A tryptophan on a β-strand, just past a loop of proline and glycines, marks this site on TsaE, a tRNA threonylcarbamoyladenosine biosynthesis protein from Bacteroidota.

Target sequence: MPRQAYICHEESGLLSVAKNILNTCNSVRIFALYGDLGAGKTTLVKDFCKALGVAEPVSSPTFSLINEYAFPGGWVYHFDFYRIKREEEAYDIGVDEYFDSDHYSFIEWPERIPSLLPPEAAEIHLTVLPDDSRRIELIY

Starting nanobody (VHH): EVQLVESGGGLVQAGGSLRLSCAASGSISSNNIMGWYRQAPGKQRVVVASITSSGNTYYSNSVKGRFTISRDNAKNTVYLQMNSLKPEDTAVYYCWLNQPRSPDYWGQGTQVTVSS

All structures were modelled, and every outcome is a prediction drawn from them, not a measurement. Numbering runs sequentially along each chain rather than by an antibody scheme.

At the start, the binder's CDR1 and CDR3 converged on that tryptophan, W75, while CDR2 lay against the target's P72. Each variant was made from, and compared with, the working design, meaning the best so far.

## Variant 1

With N31->R and N98->S, the nanobody ranked far better and became the working design. In CDR1, the longer, positive R31 kept the packing on target W75 and added a salt bridge to E68. In CDR3, N98 had hydrogen-bonded only to W75; S98 kept that bond and added a backbone bond to W75 and a bond to target H103. Nearby binder residues W96, R101 and D104 gained contacts, although T52 lost its packing. Neither change can be credited alone.

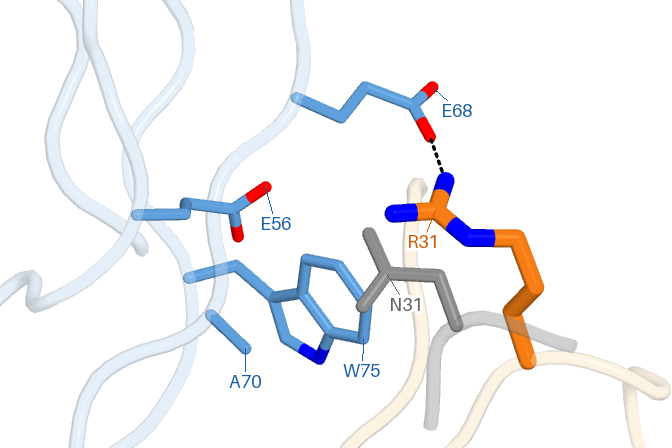
N31->R beside target E68 and W75, with the old side chain gray, the new one orange and target residues blue. In every panel, a dashed line is a polar contact in that particular model; the text follows the consensus of the predictions, so the two can differ.

## Variant 2

Q99->M and D104->Q, both in CDR3, ranked far worse. M99 made a backbone hydrogen bond to target H103, which Q99 had only grazed. Q104 merely rested against that histidine, trading aspartate's bond to it for one to the target's G73 backbone. Binder S98 also lost its bond to H103, so disturbed polar contacts there may explain the drop.

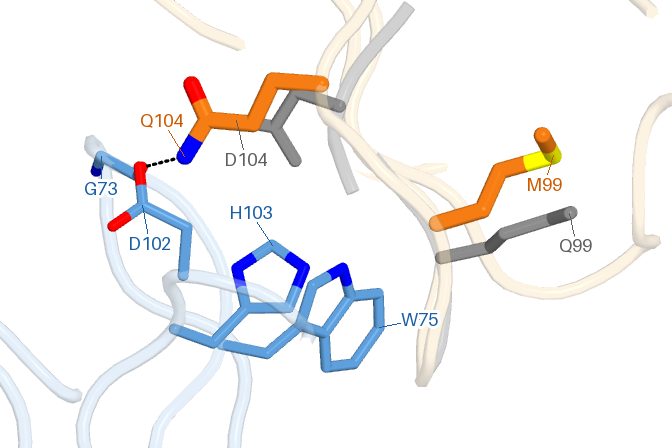
Q99->M and D104->Q near target G73, W75 and H103.

## Variant 3

The CDR3 pair S98->G and P100->A ranked far worse and could not be placed reliably on the target. S98 had bonded to target W75 and H103, and P100 had lain against E68 and W75. Removing the hydroxyl and the rigid ring probably cost contacts and loosened the loop.

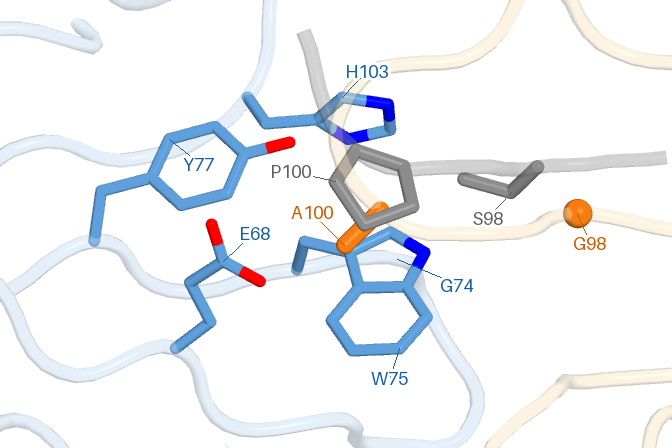
S98->G and P100->A with target E68, W75 and H103.

## Variant 4

I33->V and S102->T ranked better, and both were carried forward. In CDR1, I33 had touched target A70, G74 and W75, whereas the shorter valine kept only G74. In CDR3, threonine skimmed target S101 and H103 as serine had. These contacts do not explain the gain.

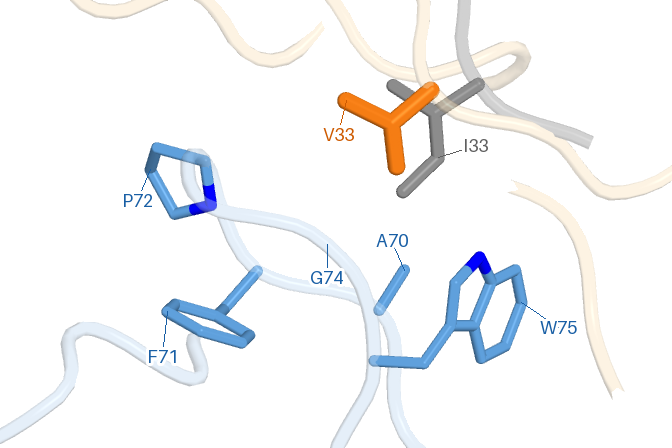
I33->V next to target A70, G74 and W75.

## Variant 5

Combining Y58->S with S98->N ranked far worse, leaving no trustworthy model of the complex. The Y58 ring in CDR2 had covered target P72, a job for which serine is probably too small. Restoring asparagine at 98 may also have sacrificed the bond to target H103.

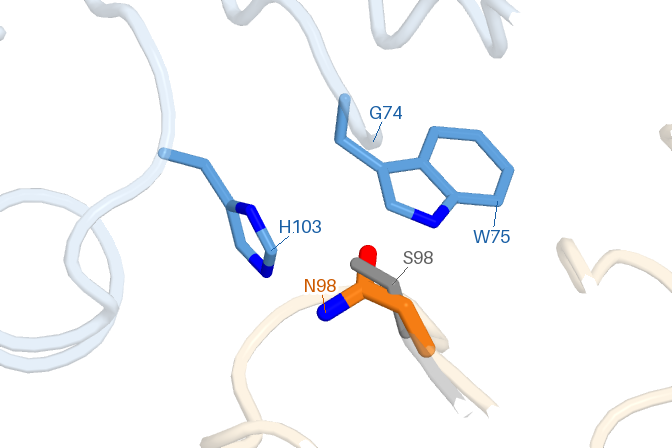
S98->N with target G74, W75 and H103.

## Variant 6

N56->G and R101->G gave a far worse ranking and an uncertain placement. N56 in CDR2 had only brushed target A55, but R101 in CDR3 had made a salt bridge to target E97, a backbone bond to Y77 and packing against Y98. The arginine seems the greater loss, though the two were not separated.

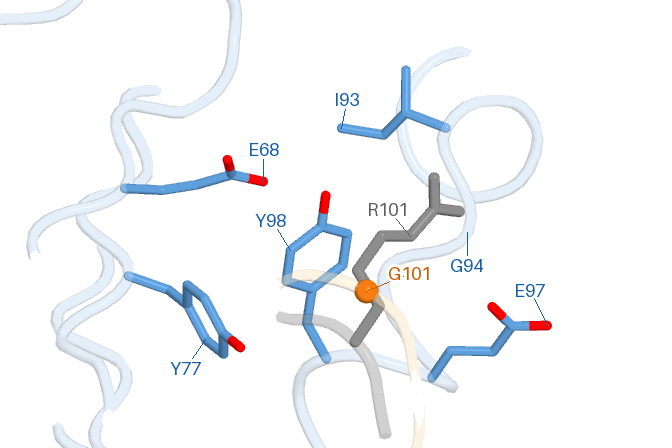
R101->G among target Y77, E97 and Y98.

## Variant 7

The variant carrying S98->R and T102->V ranked far worse, with no dependable pose. T102 had contributed little contact, while S98 had sat close against target W75 and H103. Arginine plausibly needed more room than that spot offered.

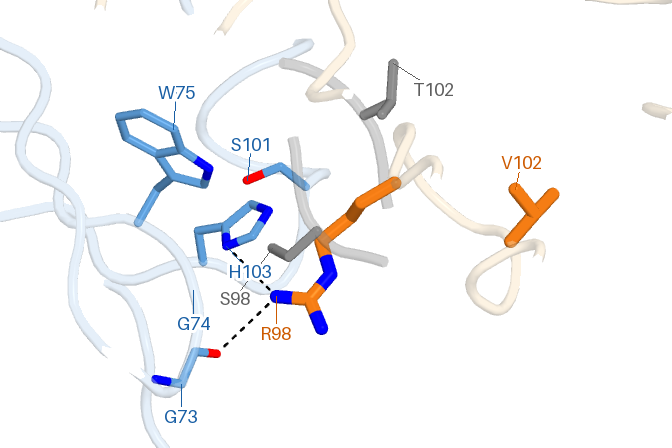
S98->R and T102->V near target W75, S101 and H103.

## Variant 8

S50->K together with T102->D ranked far worse, and the docking became uncertain. The small hydroxyl of S50 in CDR2 had bonded to the target's P72 backbone, where a long lysine may not fit. Aspartate at 102 might also have been repelled by the acidic surface around target S101.

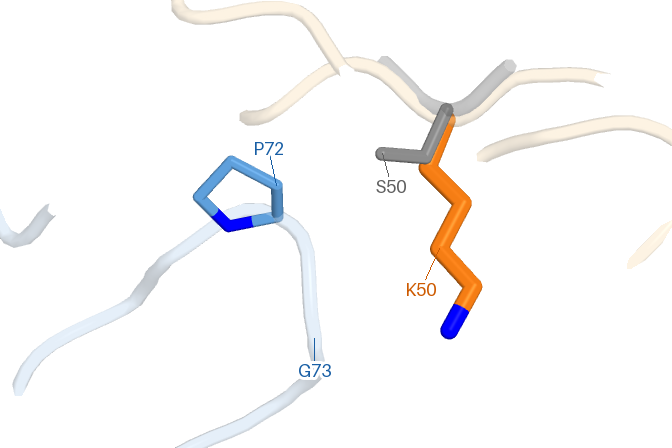
S50->K beside target P72 and G73.

## Variant 9

On its own, R101->N ranked far worse. Asparagine preserved the backbone bond to target Y77 and the packing on Y98, but the salt bridge to E97 became an ordinary hydrogen bond. Binder P103 also came away from target S101. This suggests that arginine's charge and reach mattered at this acidic patch.

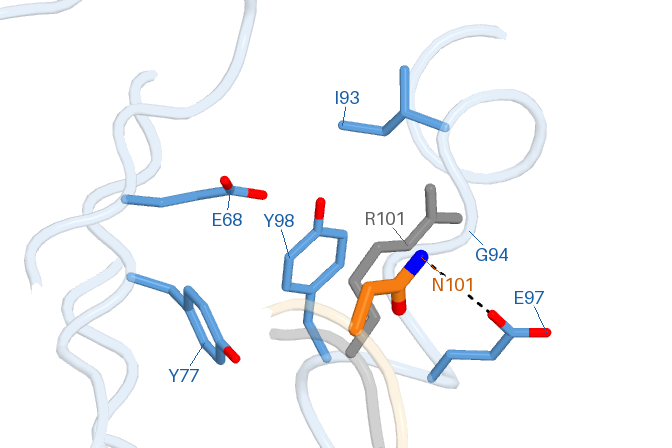
R101->N with target E68, Y77, E97 and Y98.

## Variant 10

After R31->N and P103->E, the design ranked far worse. N31 still leaned on target W75 but lacked arginine's salt bridge to E68 and its bond to that residue's backbone. In CDR3, P103 had rested on target S101, while glutamate found no stable partner. Either loss could account for the result.

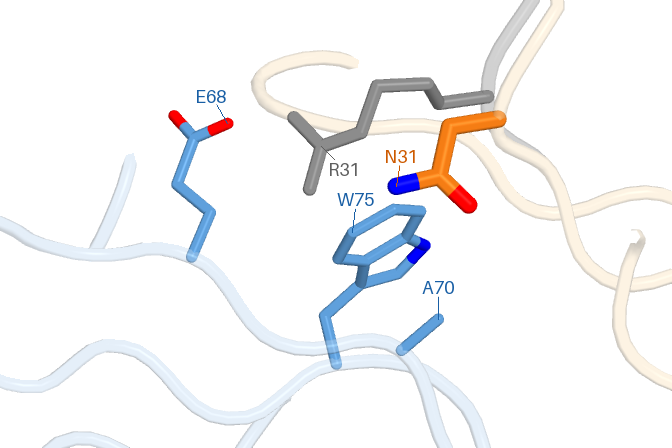
R31->N near target E68, A70 and W75.

## Variant 11

The single change Q99->Y ranked far worse. Glutamine had lightly touched target W75, Y77 and H103; tyrosine grazed only W75. Elsewhere, binder R31 switched from target E68 to E56, and binder P103 left target S101. The bulky ring may have shifted the loops, since its own contacts explain little.

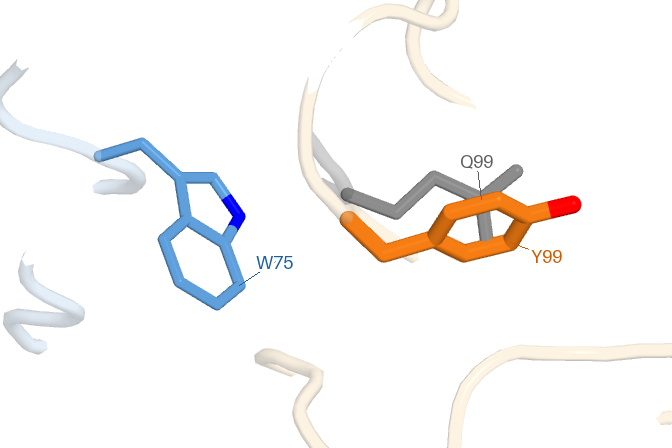
Q99->Y beside target W75.

## Variant 12

S50->E and Y58->K, both in CDR2, ranked far worse and yielded no reliable complex. Both old residues had held target P72, serine through a bond to its backbone and tyrosine through packing. Long, charged side chains probably suit this compact, uncharged turn poorly.

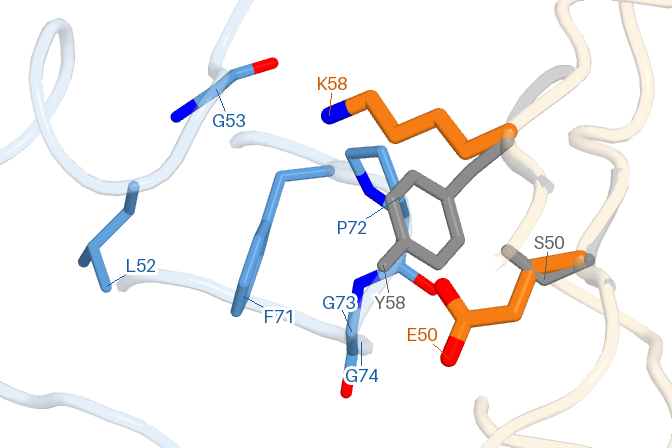
S50->E and Y58->K, laid onto the earlier design's pose, near target F71, P72 and G73.

## Variant 13

Pairing N32->Q with P100->G ranked far worse. Position 32 in CDR1 stayed at the fringe of target W75. Glycine replaced proline's packing on that ring with glancing contacts, binder W96 lost target G73 and G74, and R31 moved from target E68 to E56. A more flexible CDR3 is a plausible cause.

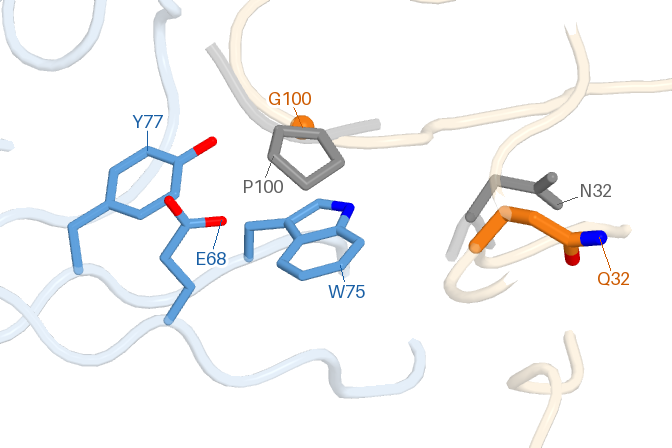
N32->Q and P100->G with target E68, W75 and Y77.

## Variant 14

Q99->H ranked worse. Histidine made the same faint contacts as glutamine with target W75, Y77 and H103, so the interface offers no clear reason.

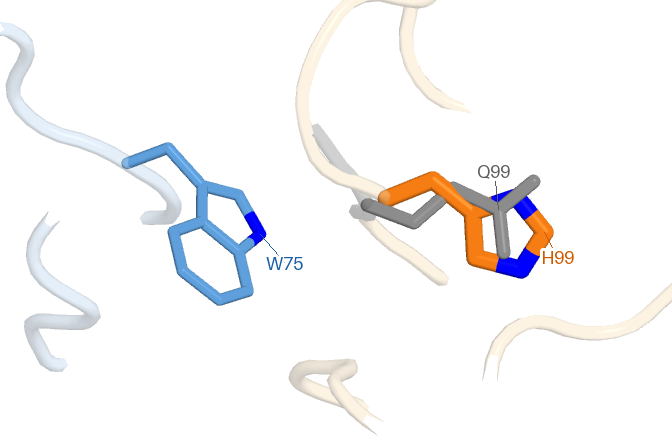
Q99->H beside target W75.

## Variant 15

Q99->L ranked better and entered the working design. Leucine also only skimmed target W75, Y77 and H103, but binder V33 gained packing on target F71, as did T52 on P72. The benefit may therefore have been indirect, through how the loops settled. R31 again exchanged target E68 for E56, so that switch alone is unlikely to explain the earlier drops.

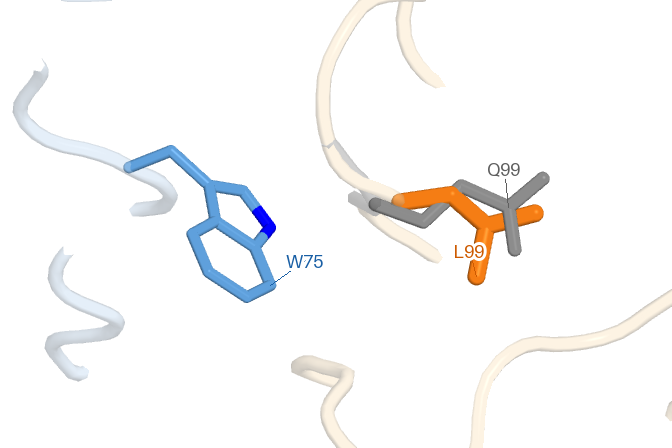
Q99->L beside target W75.

## Variant 16

With V33->N and S98->A, the ranking was far worse. Valine's nonpolar contact with target F71, P72 and G74 gave way to hydrogen bonds to the F71 and G74 backbone, which may not have repaid the cost of burying an amide. A98 kept the backbone bond to target W75 but had no hydroxyl for H103.

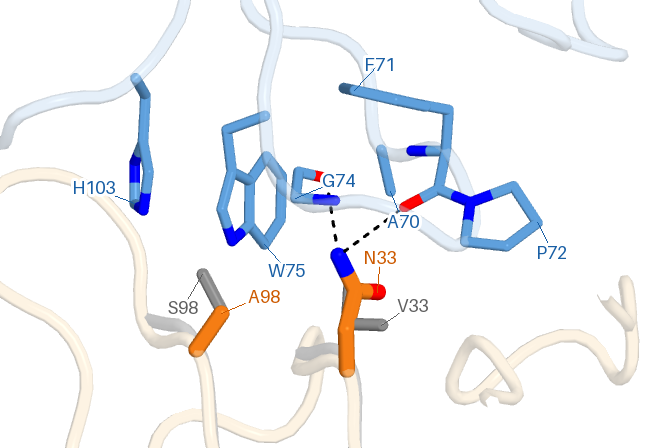
V33->N and S98->A among target F71, G74, W75 and H103.

## Variant 17

S50->I plus L99->F ranked far worse. Isoleucine pressed against target P72 but could not replace serine's bond to its backbone. Phenylalanine, like leucine, hardly reached the target, while binder V33 slid from target F71 and P72 to W75. The lost bond, the larger ring or both may have been responsible.

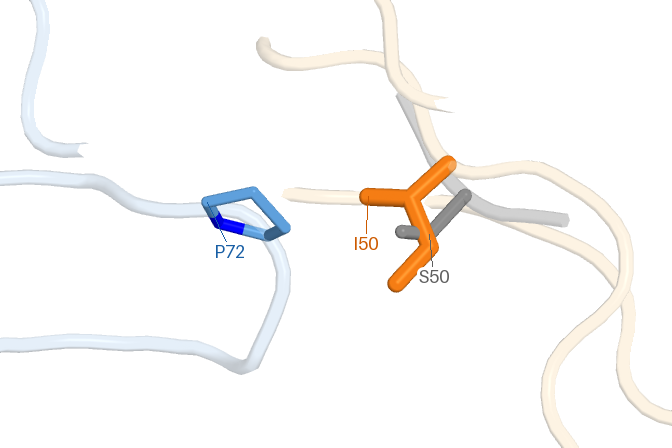
S50->I beside target P72.

## The final design

The best design overall was variant 15, which ranked far better than the start and had a confidently predicted interface. It carried N31->R, I33->V, N98->S, Q99->L and S102->T.

Final sequence: EVQLVESGGGLVQAGGSLRLSCAASGSISSRNVMGWYRQAPGKQRVVVASITSSGNTYYSNSVKGRFTISRDNAKNTVYLQMNSLKPEDTAVYYCWLSLPRTPDYWGQGTQVTVSS

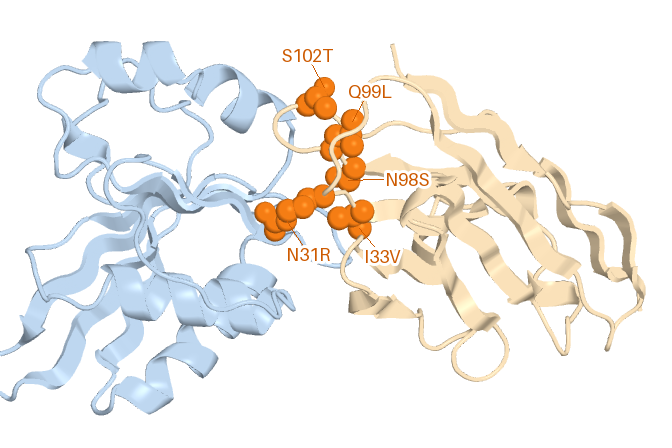
The whole final complex, with the target pale blue, the binder pale orange and side chains that differ from the start as orange spheres.

## What the target wants

The predictions favored a binder that surrounded target W75 and met the nearby glutamates with positive charge. Binder R31 and P100 lay against the tryptophan, while a small serine at 98 bonded to both W75 and target H103. In the final model, R31 paired with target E56, and R101 with E68 rather than its earlier partner E97. Arginine at 101 had the support of an isolated change; most other preferences were inferred from pairs.

At the target's F71 to G74 loop, the models favored a compact nonpolar residue at binder position 33, a small hydrogen-bond donor at 50, and aromatic packing from Y58 and W96. Binder P103 and D104 completed the interface against target S101 and H103. Leucine did best at 99 despite little direct contact.

The rankings argued against aromatic rings at 99, glycines in CDR3, long charged residues facing target P72, and giving up either arginine or the hydroxyls at 50 and 98.